# Substitutions in a minibinder against Transport inhibitor response 1

The target is a segment of Transport inhibitor response 1, a plant auxin receptor. No binding measurements enter this account: every structure and every effect is a computed prediction.

Target sequence: MDEAFGAVVKTCHKLQRLAVSGLLTDQTFEYIGKYAKNLETLSVAFAGSSDLGMQAVMEGCPKLRKLEIRDSPFGNAALLSGLKKYESMRSLWMSACNVTMNGCRLLAEYMPRLNVEVMKDEGSADDADKLYVYRSVAGPRKDAPPFVLTL

Starting binder, 66 residues: QEMTLVEAIRMILKAYKASGMPFILEIEYDDEDDEDLAEVMEDEEIKREIEEMRRDGQIDSFELRN

Structure prediction before any mutation:
């Protein structure tokens, strides 16, 4: 499966937007980081096996602007490894991942120009269920639900 | 690993069909005719698999465009 996604990113040299779900490991993310040099938007779910996958994309995709990750095992190490990258990105969305409230607070502390919005995981005291990070002043939180905490 | 785009898409579709997971694949290029993308859209095996998966409600998104 990862080899097939690797062939997609190797073949599609001008790839700007990729959305994939399921059956992905860190190796697929390594292929994306290595080959998808024009990638601007990446959306994945049920992907990766450790923080290394997200790190590979953050380090390897120079034009990445929007990143959405759902139901994947990426946690605080991956989140905090991309600090420089977030200055050039428009938005990051993470839901049902392994980030914690403390990791999200550290991100907000390290990058005070980012808007960091979280929703706590109902079943865990420490986990963030949803994380939304955005830099644009044109993207206000005028309609954020009451249960969203701004850090 | 010299897999063609058609071969890659066939393999991805077979894996998703077997797993039962919702299928999402969206690929967007900056510009141009890409013969590989055209070949994917015209491949009869890919068309048949997508049709079957759509009938089964498994396709969330499948979009290949430049």
């Amino acid at each position: 499966m990862d080899e097939a996604f690797g062939a997609v990113v190797k073949t599609c040299h001008k790839l700007q937007r990729l959305a994939v779900s399921g059956l992905l490991t860190d190796q697929t993310f390594e292929y994306i980081g290595k080959y998808a040099k024009n990638l601007e938007t990446l959306s994945v779910a049920f992907a990766g096996s450790s923080d290394l996958g997200m790190q590979a994309v953050m380090e390897g995709c120079p034009k990445l602007r929007k990143l959405e990750i759902r139901d994947s095992p990426f946690g605080n190490a991956a989140l905090l490894s991309g600090l420089k990258k977030y200055e050039s990105m428009r938005s990051l969305w993470m839901s049902a991942c392994n980030v914690t409230m403390n990791g999200c607070r550290l991100l907000a502390e390290y990058m005070p120009r980012l808007n960091v919005e979280v929703m706590k995981d109902e079943g865990s005291a420490d986990d963030a269920d949803k994380l939304y990070v955005y830099r644009s002043v044109a993207g206000p939180r005028k309609d954020a639900p009451p249960f969203v905490l701004t850090l | 690993q010299e897999m063609t785009l058609v071969e890659a898409i066939r393999m991805i579709l077979k894996a998703y069909k077997a797993s039962g997971m919702p299928f999402i694949l969206e690929i967007e290029y900056d510009d141009e005719d890409d013969e590989d993308l055209a070949e994917v859209m015209e491949d009869e095996e890919i068309k048949r698999e997508i049709e079957e998966m759509r009938r089964d409600g498994q396709i969330d998104s499948f979009e290949l465009r430049n």

The site runs from the target's Met1 through a helix (Glu3 to Thr11) and a loop (Cys12 to Leu15) into a strand (Gln16 to Ser21). The binder lays its first helix against the target helix and pairs its first strand with the target strand. Each mutant is made from, and compared with, the reference, meaning the best design up to that point.

## Q1S

Q1S is predicted to be harmless, with no clear gain. Neither glutamine nor serine at the binder's N-terminus holds a steady target contact. A few interactions lapse elsewhere, including the salt bridge from binder Glu32 to target Lys14, at no evident cost. The starting design remains the reference.

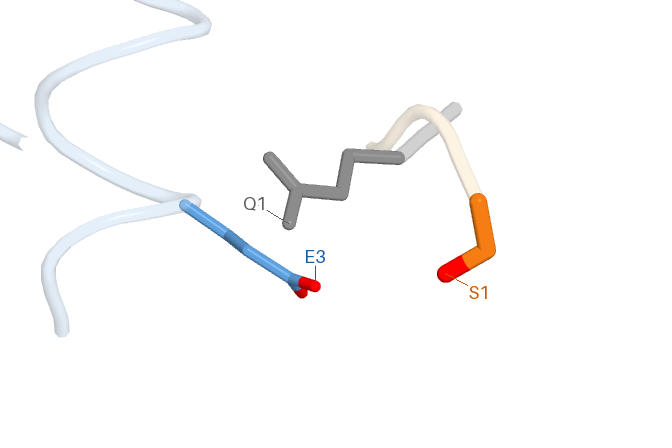
Q1S near target Glu3, with the old binder laid onto the new pose, the old side chain gray, the new one orange and target residues blue. Only one of the repeated predictions is pictured each time, with dashes for its possible hydrogen bonds; only those that persist from model to model count as bonds in the text.

## I12K

The I12K mutant is a far poorer predicted binder. Ile12, in the binder's first helix, packs against target Met1, Ala4 and Phe5, whereas the lysine mutant has no reliable docking position. Burying a charge in this nonpolar patch is probably too costly, and Ile12 stays.

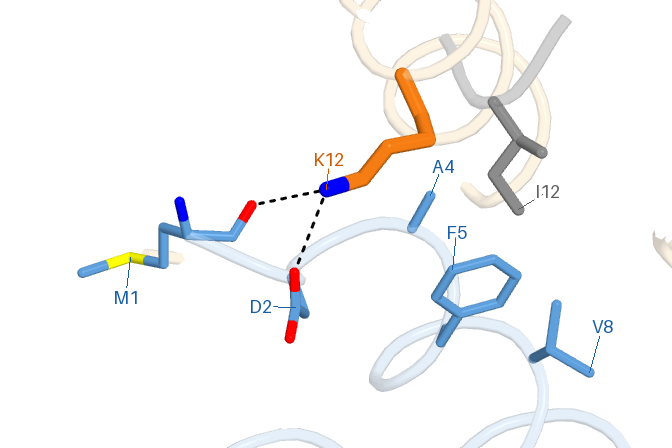
I12K with target Met1, Asp2, Ala4, Phe5 and Val8.

## Y29A

With Y29A, the modelled interface holds about level. Tyr29, on the binder's first strand, rests on target Cys12 and Leu15, while alanine only grazes Lys14, Leu15 and Gln16. The ring appears dispensable, perhaps because binder Glu28 and Asp33 pick up contacts. The reference is unchanged.

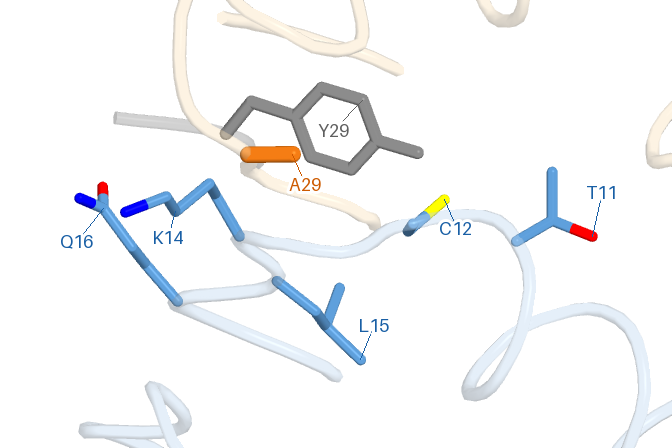
Y29A beside target Cys12, Lys14, Leu15 and Gln16.

## Y29D

Y29D is predicted to bind more tightly and becomes the reference. Aspartate trades the tyrosine's packing on target Leu15 for hydrogen bonds to the backbone of Lys14 and Leu15, and sits against Cys12 and Lys14. Binder Pro22 and Ile24 also gain hydrogen bonds to target Ser21. Since simply removing the ring is neutral, the benefit probably comes from a short carboxylate suited to the loop's backbone amides.

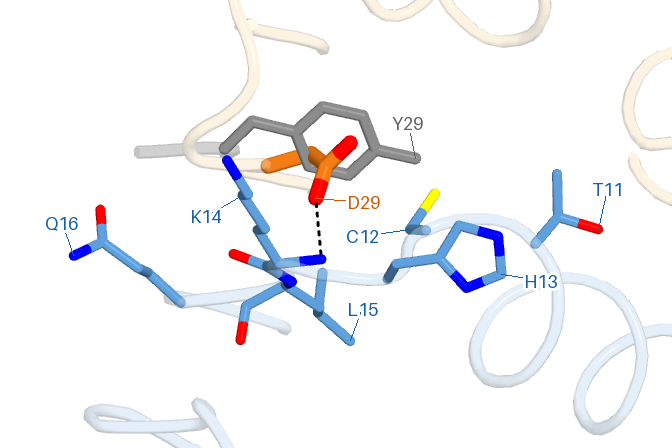
Y29D at the target segment from Thr11 to Gln16.

## M41R

By the score, M41R is on a par with the reference and is not retained. Neither methionine nor arginine at this position in the binder's second helix steadily touches the target, which may explain why the added charge matters little.

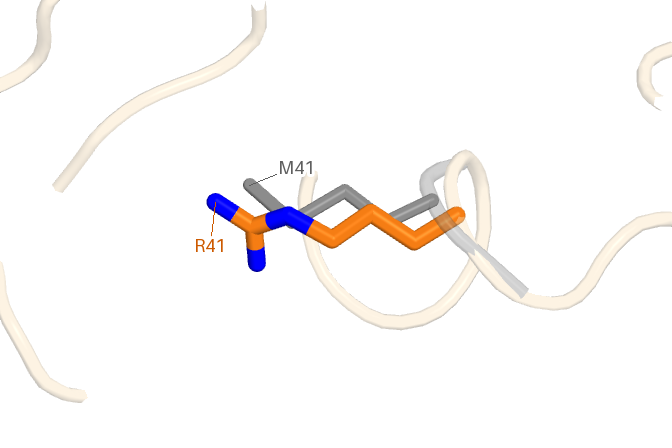
M41R, with no target residue close enough to be drawn.

## I12K in the Y29D background

Here too, I12K is predicted to be very harmful and is discarded. The isoleucine's packing on target Met1, Ala4 and Phe5 again gives way to an uncertain pose. The hydrogen bonds of binder Asp29 apparently cannot offset a charge in the hydrophobic patch.

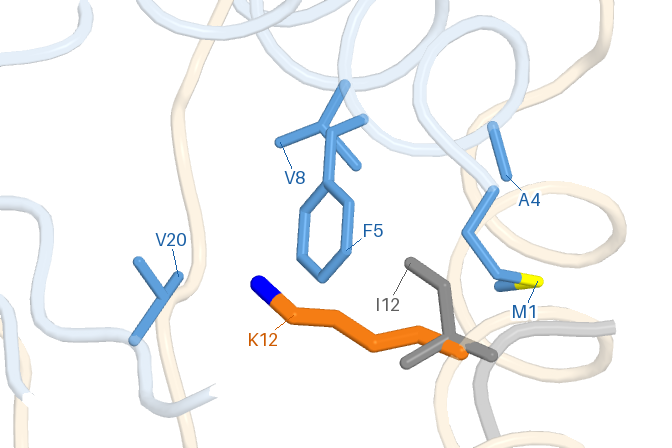
The I12K mutant laid onto the earlier design's pose, with target Met1, Ala4, Phe5, Val8 and Val20.

## P22L

The modelled interface deteriorates with P22L, so proline stays. Pro22, in the loop before the binder's first strand, hydrogen-bonds through its backbone to target Ser21; leucine has no lasting contact. Binder Tyr16 and Ile24 also lose contacts along target Val20 to Gly22. Proline's rigidity may help position this corner.

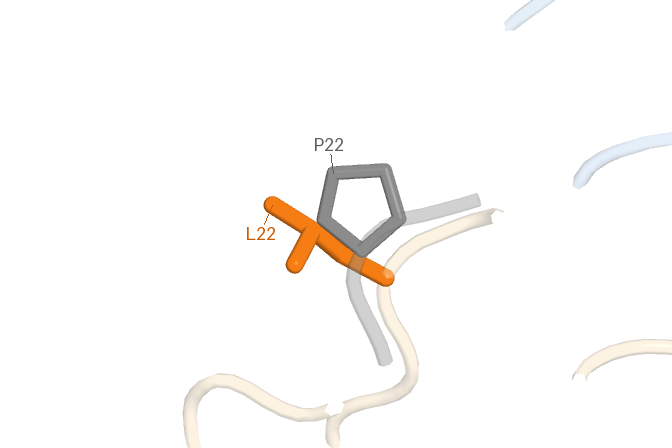
P22L, with the old binder laid onto the new pose and no target residue near enough to be drawn.

## A15G/E63I

The A15G/E63I mutant is a better predicted binder, and both substitutions are carried forward. In the binder's first helix, Ala15 packs on target Met1, while glycine just brushes Met1 and Leu23. On the second strand, isoleucine gives up the salt bridge from Glu63 to target Arg17. Elsewhere, binder Leu5 and Met11 gain packing on target Cys12 and Ala4, respectively, while some contacts along Val20 to Gly22 lapse. The helix may settle differently, but neither substitution can be credited alone.

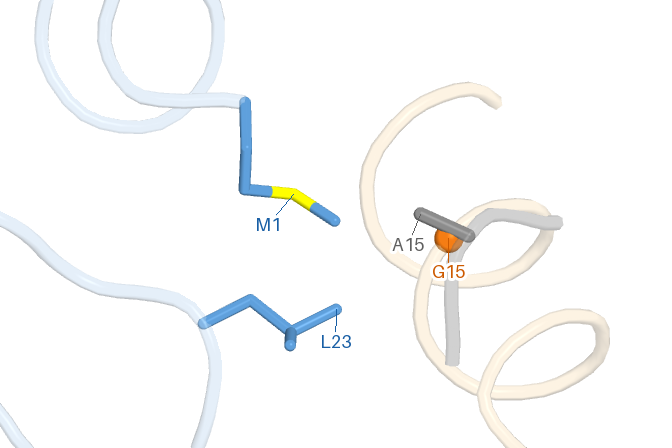
A15G with target Met1 and Leu23.

## A8Y/D34E

A8Y/D34E is predicted to bind much more weakly and is dropped. Ala8, in the binder's first helix, sits on target Ala4; tyrosine also reaches Ala7, but binder Met3 loses both of those partners. In the binder's loop, glutamate lacks Asp34's faint contact with target Cys12, and nearby Asp36 leaves target Thr11. The ring may crowd the paired helices, although the two effects cannot be separated.

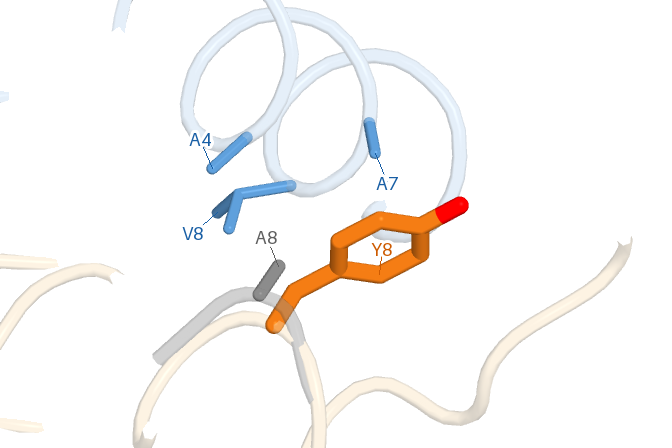
A8Y against target Ala4, Ala7 and Val8.

## E26Q/I27L

E26Q/I27L is far inferior by the score, and neither substitution is kept. Both lie on the binder's first strand. Glutamine preserves backbone pairing with target Ala19 but loses Glu26's salt bridge to Arg17. Leucine keeps Ile27's contact with target Val8 and adds Leu15, yet binder Asp29 and Asp30 each lose hydrogen bonding to the target loop. The missing charge, the altered side-chain shape or both could be responsible.

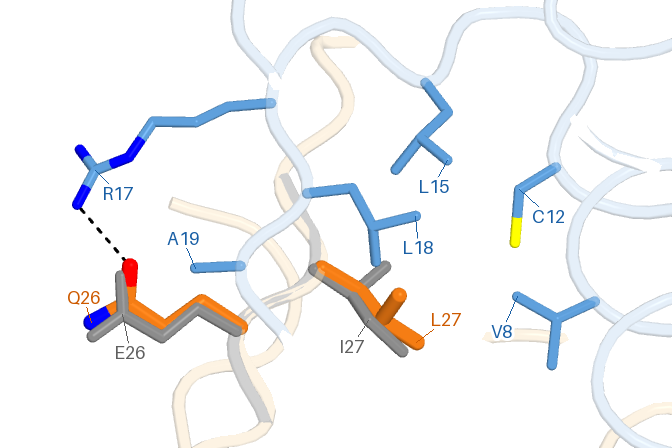
E26Q/I27L with target Val8, Cys12, Leu15, Arg17, Leu18 and Ala19.

## E28M

E28M makes a much poorer predicted binder and is set aside. Like glutamate, methionine on this binder strand pairs through its backbone with target Gln16 and Arg17 and packs on Arg17. However, it removes a negative charge beside that arginine, and binder Asp29 loses its hydrogen bond to target Leu15. These changes may matter more than the preserved packing.

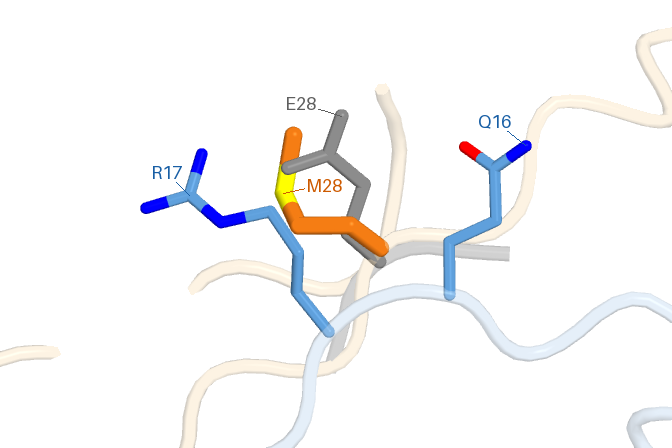
E28M beside target Gln16 and Arg17.

## D31E/D34Y

The pair D31E/D34Y is predicted to be harmful, leaving the reference in place. In the binder's loop, Glu31 rests on target His13, where Asp31 lay against Lys14, and Tyr34 lacks the aspartate's light touch on Cys12. Contacts gained at the other end of the site do not compensate. Longer side chains may fit this loop poorly, but either substitution could be the cause.

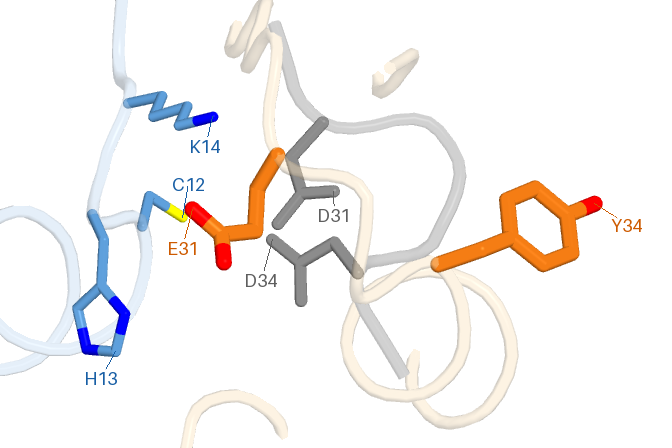
D31E/D34Y near target Cys12, His13 and Lys14.

## Y16L

With Y16L, the modelled interface deteriorates sharply, and tyrosine is retained. From the binder's first helix, Tyr16 packs on target Ser21 and hydrogen-bonds to its backbone. Leucine contacts target Leu23 instead. Being shorter and without a hydroxyl, it probably cannot anchor the helix to the end of the target strand.

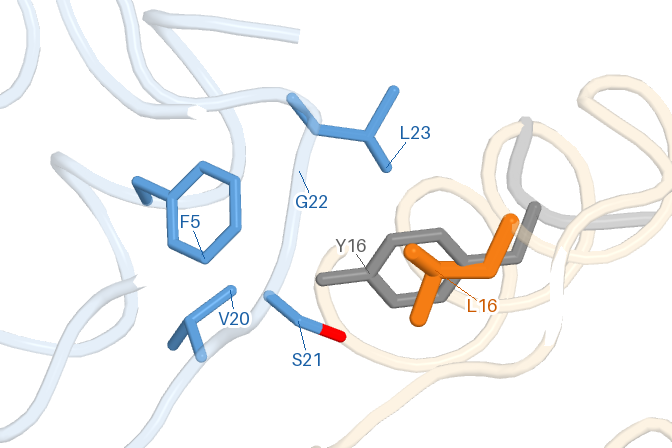
Y16L with target Phe5, Val20, Ser21, Gly22 and Leu23.

## A8L

A8L is predicted to bind far more weakly, so alanine stays. Leucine contacts target Ala7 and Val8 in place of Ala4. Binder Met3 loses target Ala4 and Ala7, as it does in A8Y/D34E, and binder Leu5 loses target Thr11. This single substitution supports the inference that the helices meet too closely for a bulky residue at binder position 8.

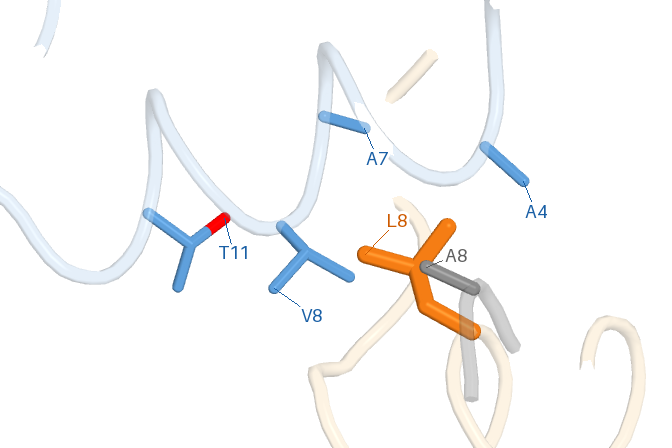
A8L against target Ala4, Ala7, Val8 and Thr11.

## E28S

The E28S mutant is inferior by the score and is not adopted. Serine maintains backbone pairing with target Gln16 and Arg17 but loses the glutamate's packing on Arg17. Binder Asp29 also loses its hydrogen bonds to the target loop and its contact with Cys12. Both serine and methionine remove the charge and disturb Asp29, suggesting that glutamate helps align this stretch. The contacts do not explain why methionine fares worse.

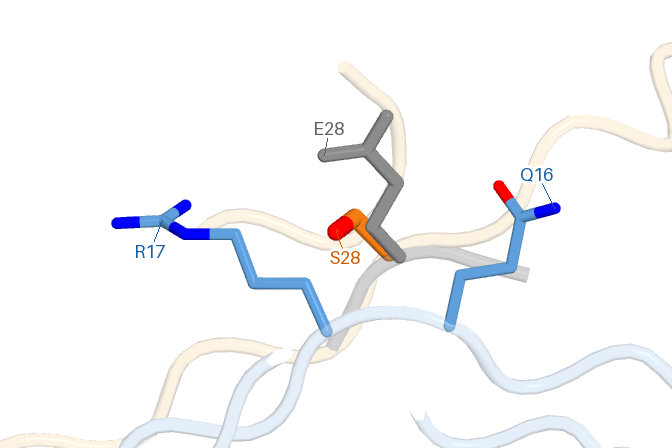
E28S beside target Gln16 and Arg17.

## D34N

The modelled interface improves with D34N, which becomes the reference. Asp34, in the binder's loop, only skims target Cys12, and asparagine skims both Thr11 and Cys12, while binder Leu5 loses its Cys12 contact. These small shifts hardly explain the gain. Removing a charge from a very acidic loop without adding bulk may be favorable.

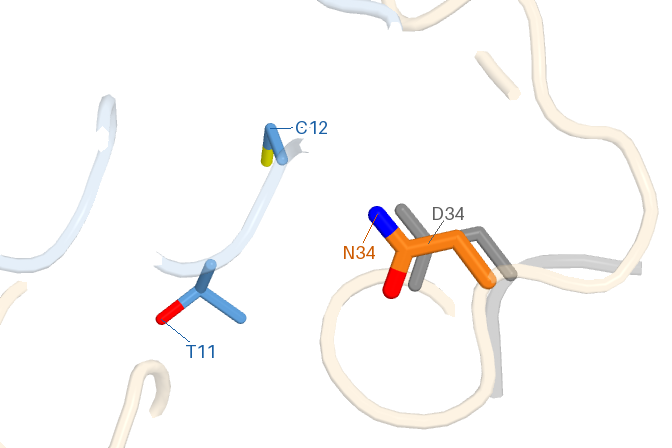
D34N near target Thr11 and Cys12.

## N34H

N34H is predicted to be strongly harmful, and asparagine is kept. Where asparagine makes only glancing contact, histidine packs on target Thr11 and Cys12 and hydrogen-bonds to the Thr11 backbone. These added contacts do not account for the outcome. The ring may strain the binder's loop, consistent with the poorer results for the double mutants carrying glutamate or tyrosine here.

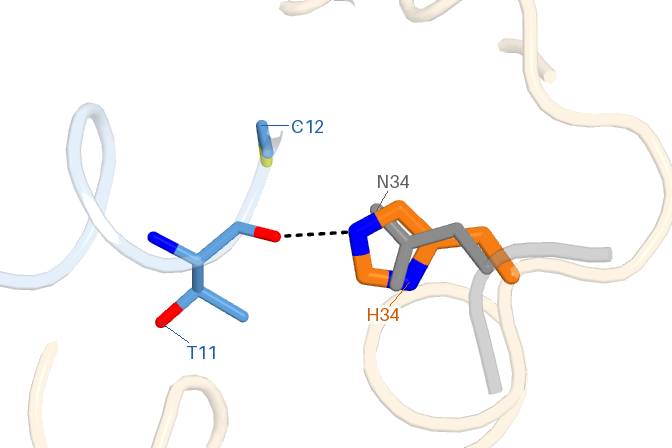
N34H near target Thr11 and Cys12.

## L37F

The L37F mutant is a comparable predicted binder, so the reference stands. Leu37, in the binder's second helix, has no steady target contact. Phenylalanine reaches target Cys12, and binder Leu5 regains it, but extra nonpolar packing at this edge seems to add little.

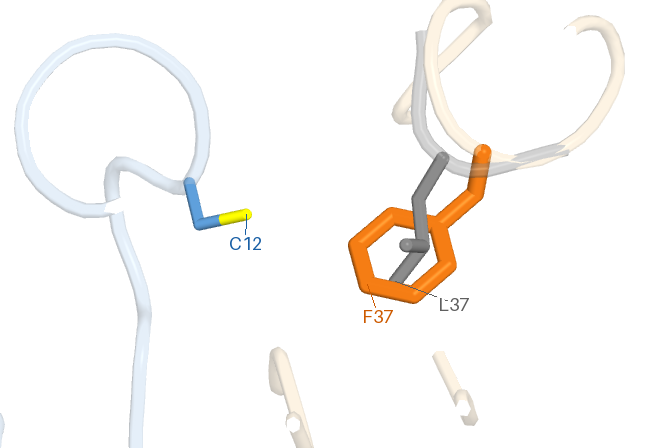
L37F with target Cys12.

## Q58N

Q58N is predicted to bind more weakly and is not kept. Neither amide side chain in this binder loop steadily contacts the target. Binder Met3 loses target Ala7 while other residues gain contacts, so the interface offers no clear explanation; an effect on the binder's own fold is possible.

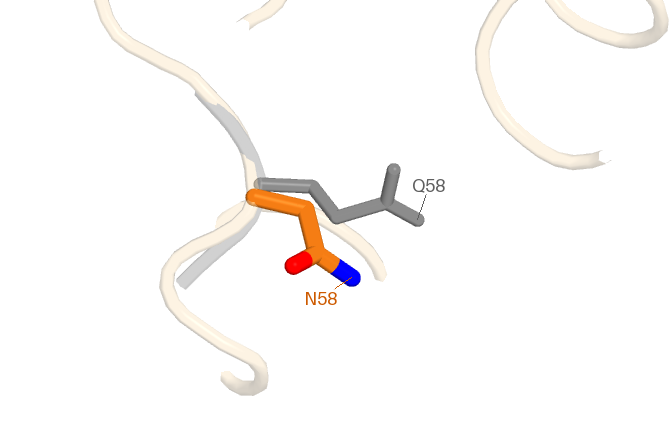
Q58N, with no target residue in range to be drawn.

## The resulting design

The best design carries A15G/Y29D/D34N/E63I. It is a far better predicted binder than the starting design, and its interface is modelled with confidence.

Final binder sequence: QEMTLVEAIRMILKGYKASGMPFILEIEDDDEDNEDLAEVMEDEEIKREIEEMRRDGQIDSFILRN

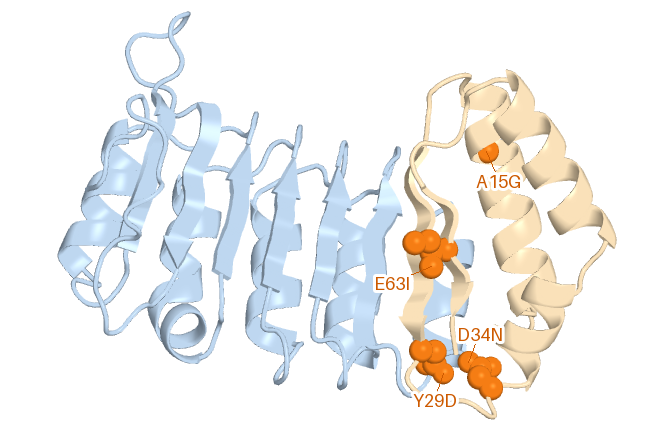
The whole final complex, with the target pale blue, the binder pale orange and the side chains that differ from the start shown as orange spheres.

## What the target wants from a binder

Against the target helix, the predictions favor close nonpolar packing. Binder Ile12 covers target Met1, Ala4 and Phe5, supported along the helix by binder Met3, Leu5, Met11 and Ile27, with a small alanine at position 8. Lysine at binder position 12 and bulk at position 8 are strongly disfavored.

Along the target strand, they favor backbone pairing through binder Ile24, Glu26 and Glu28. Both glutamates form salt bridges with target Arg17 in the final model, although only Glu28 is tested alone. At the Ser21 end, binder Tyr16 supplies a hydrogen bond that leucine cannot, and Pro22 is preferred to leucine.

At the target loop, the predictions favor short polar side chains: aspartate at binder position 29 to bond with the backbone of target Lys14 and Leu15, and asparagine at position 34 over the charged or larger residues tried. Added contacts alone are a poor guide, since the rings at binder positions 34 and 37 that gain them bring no predicted benefit.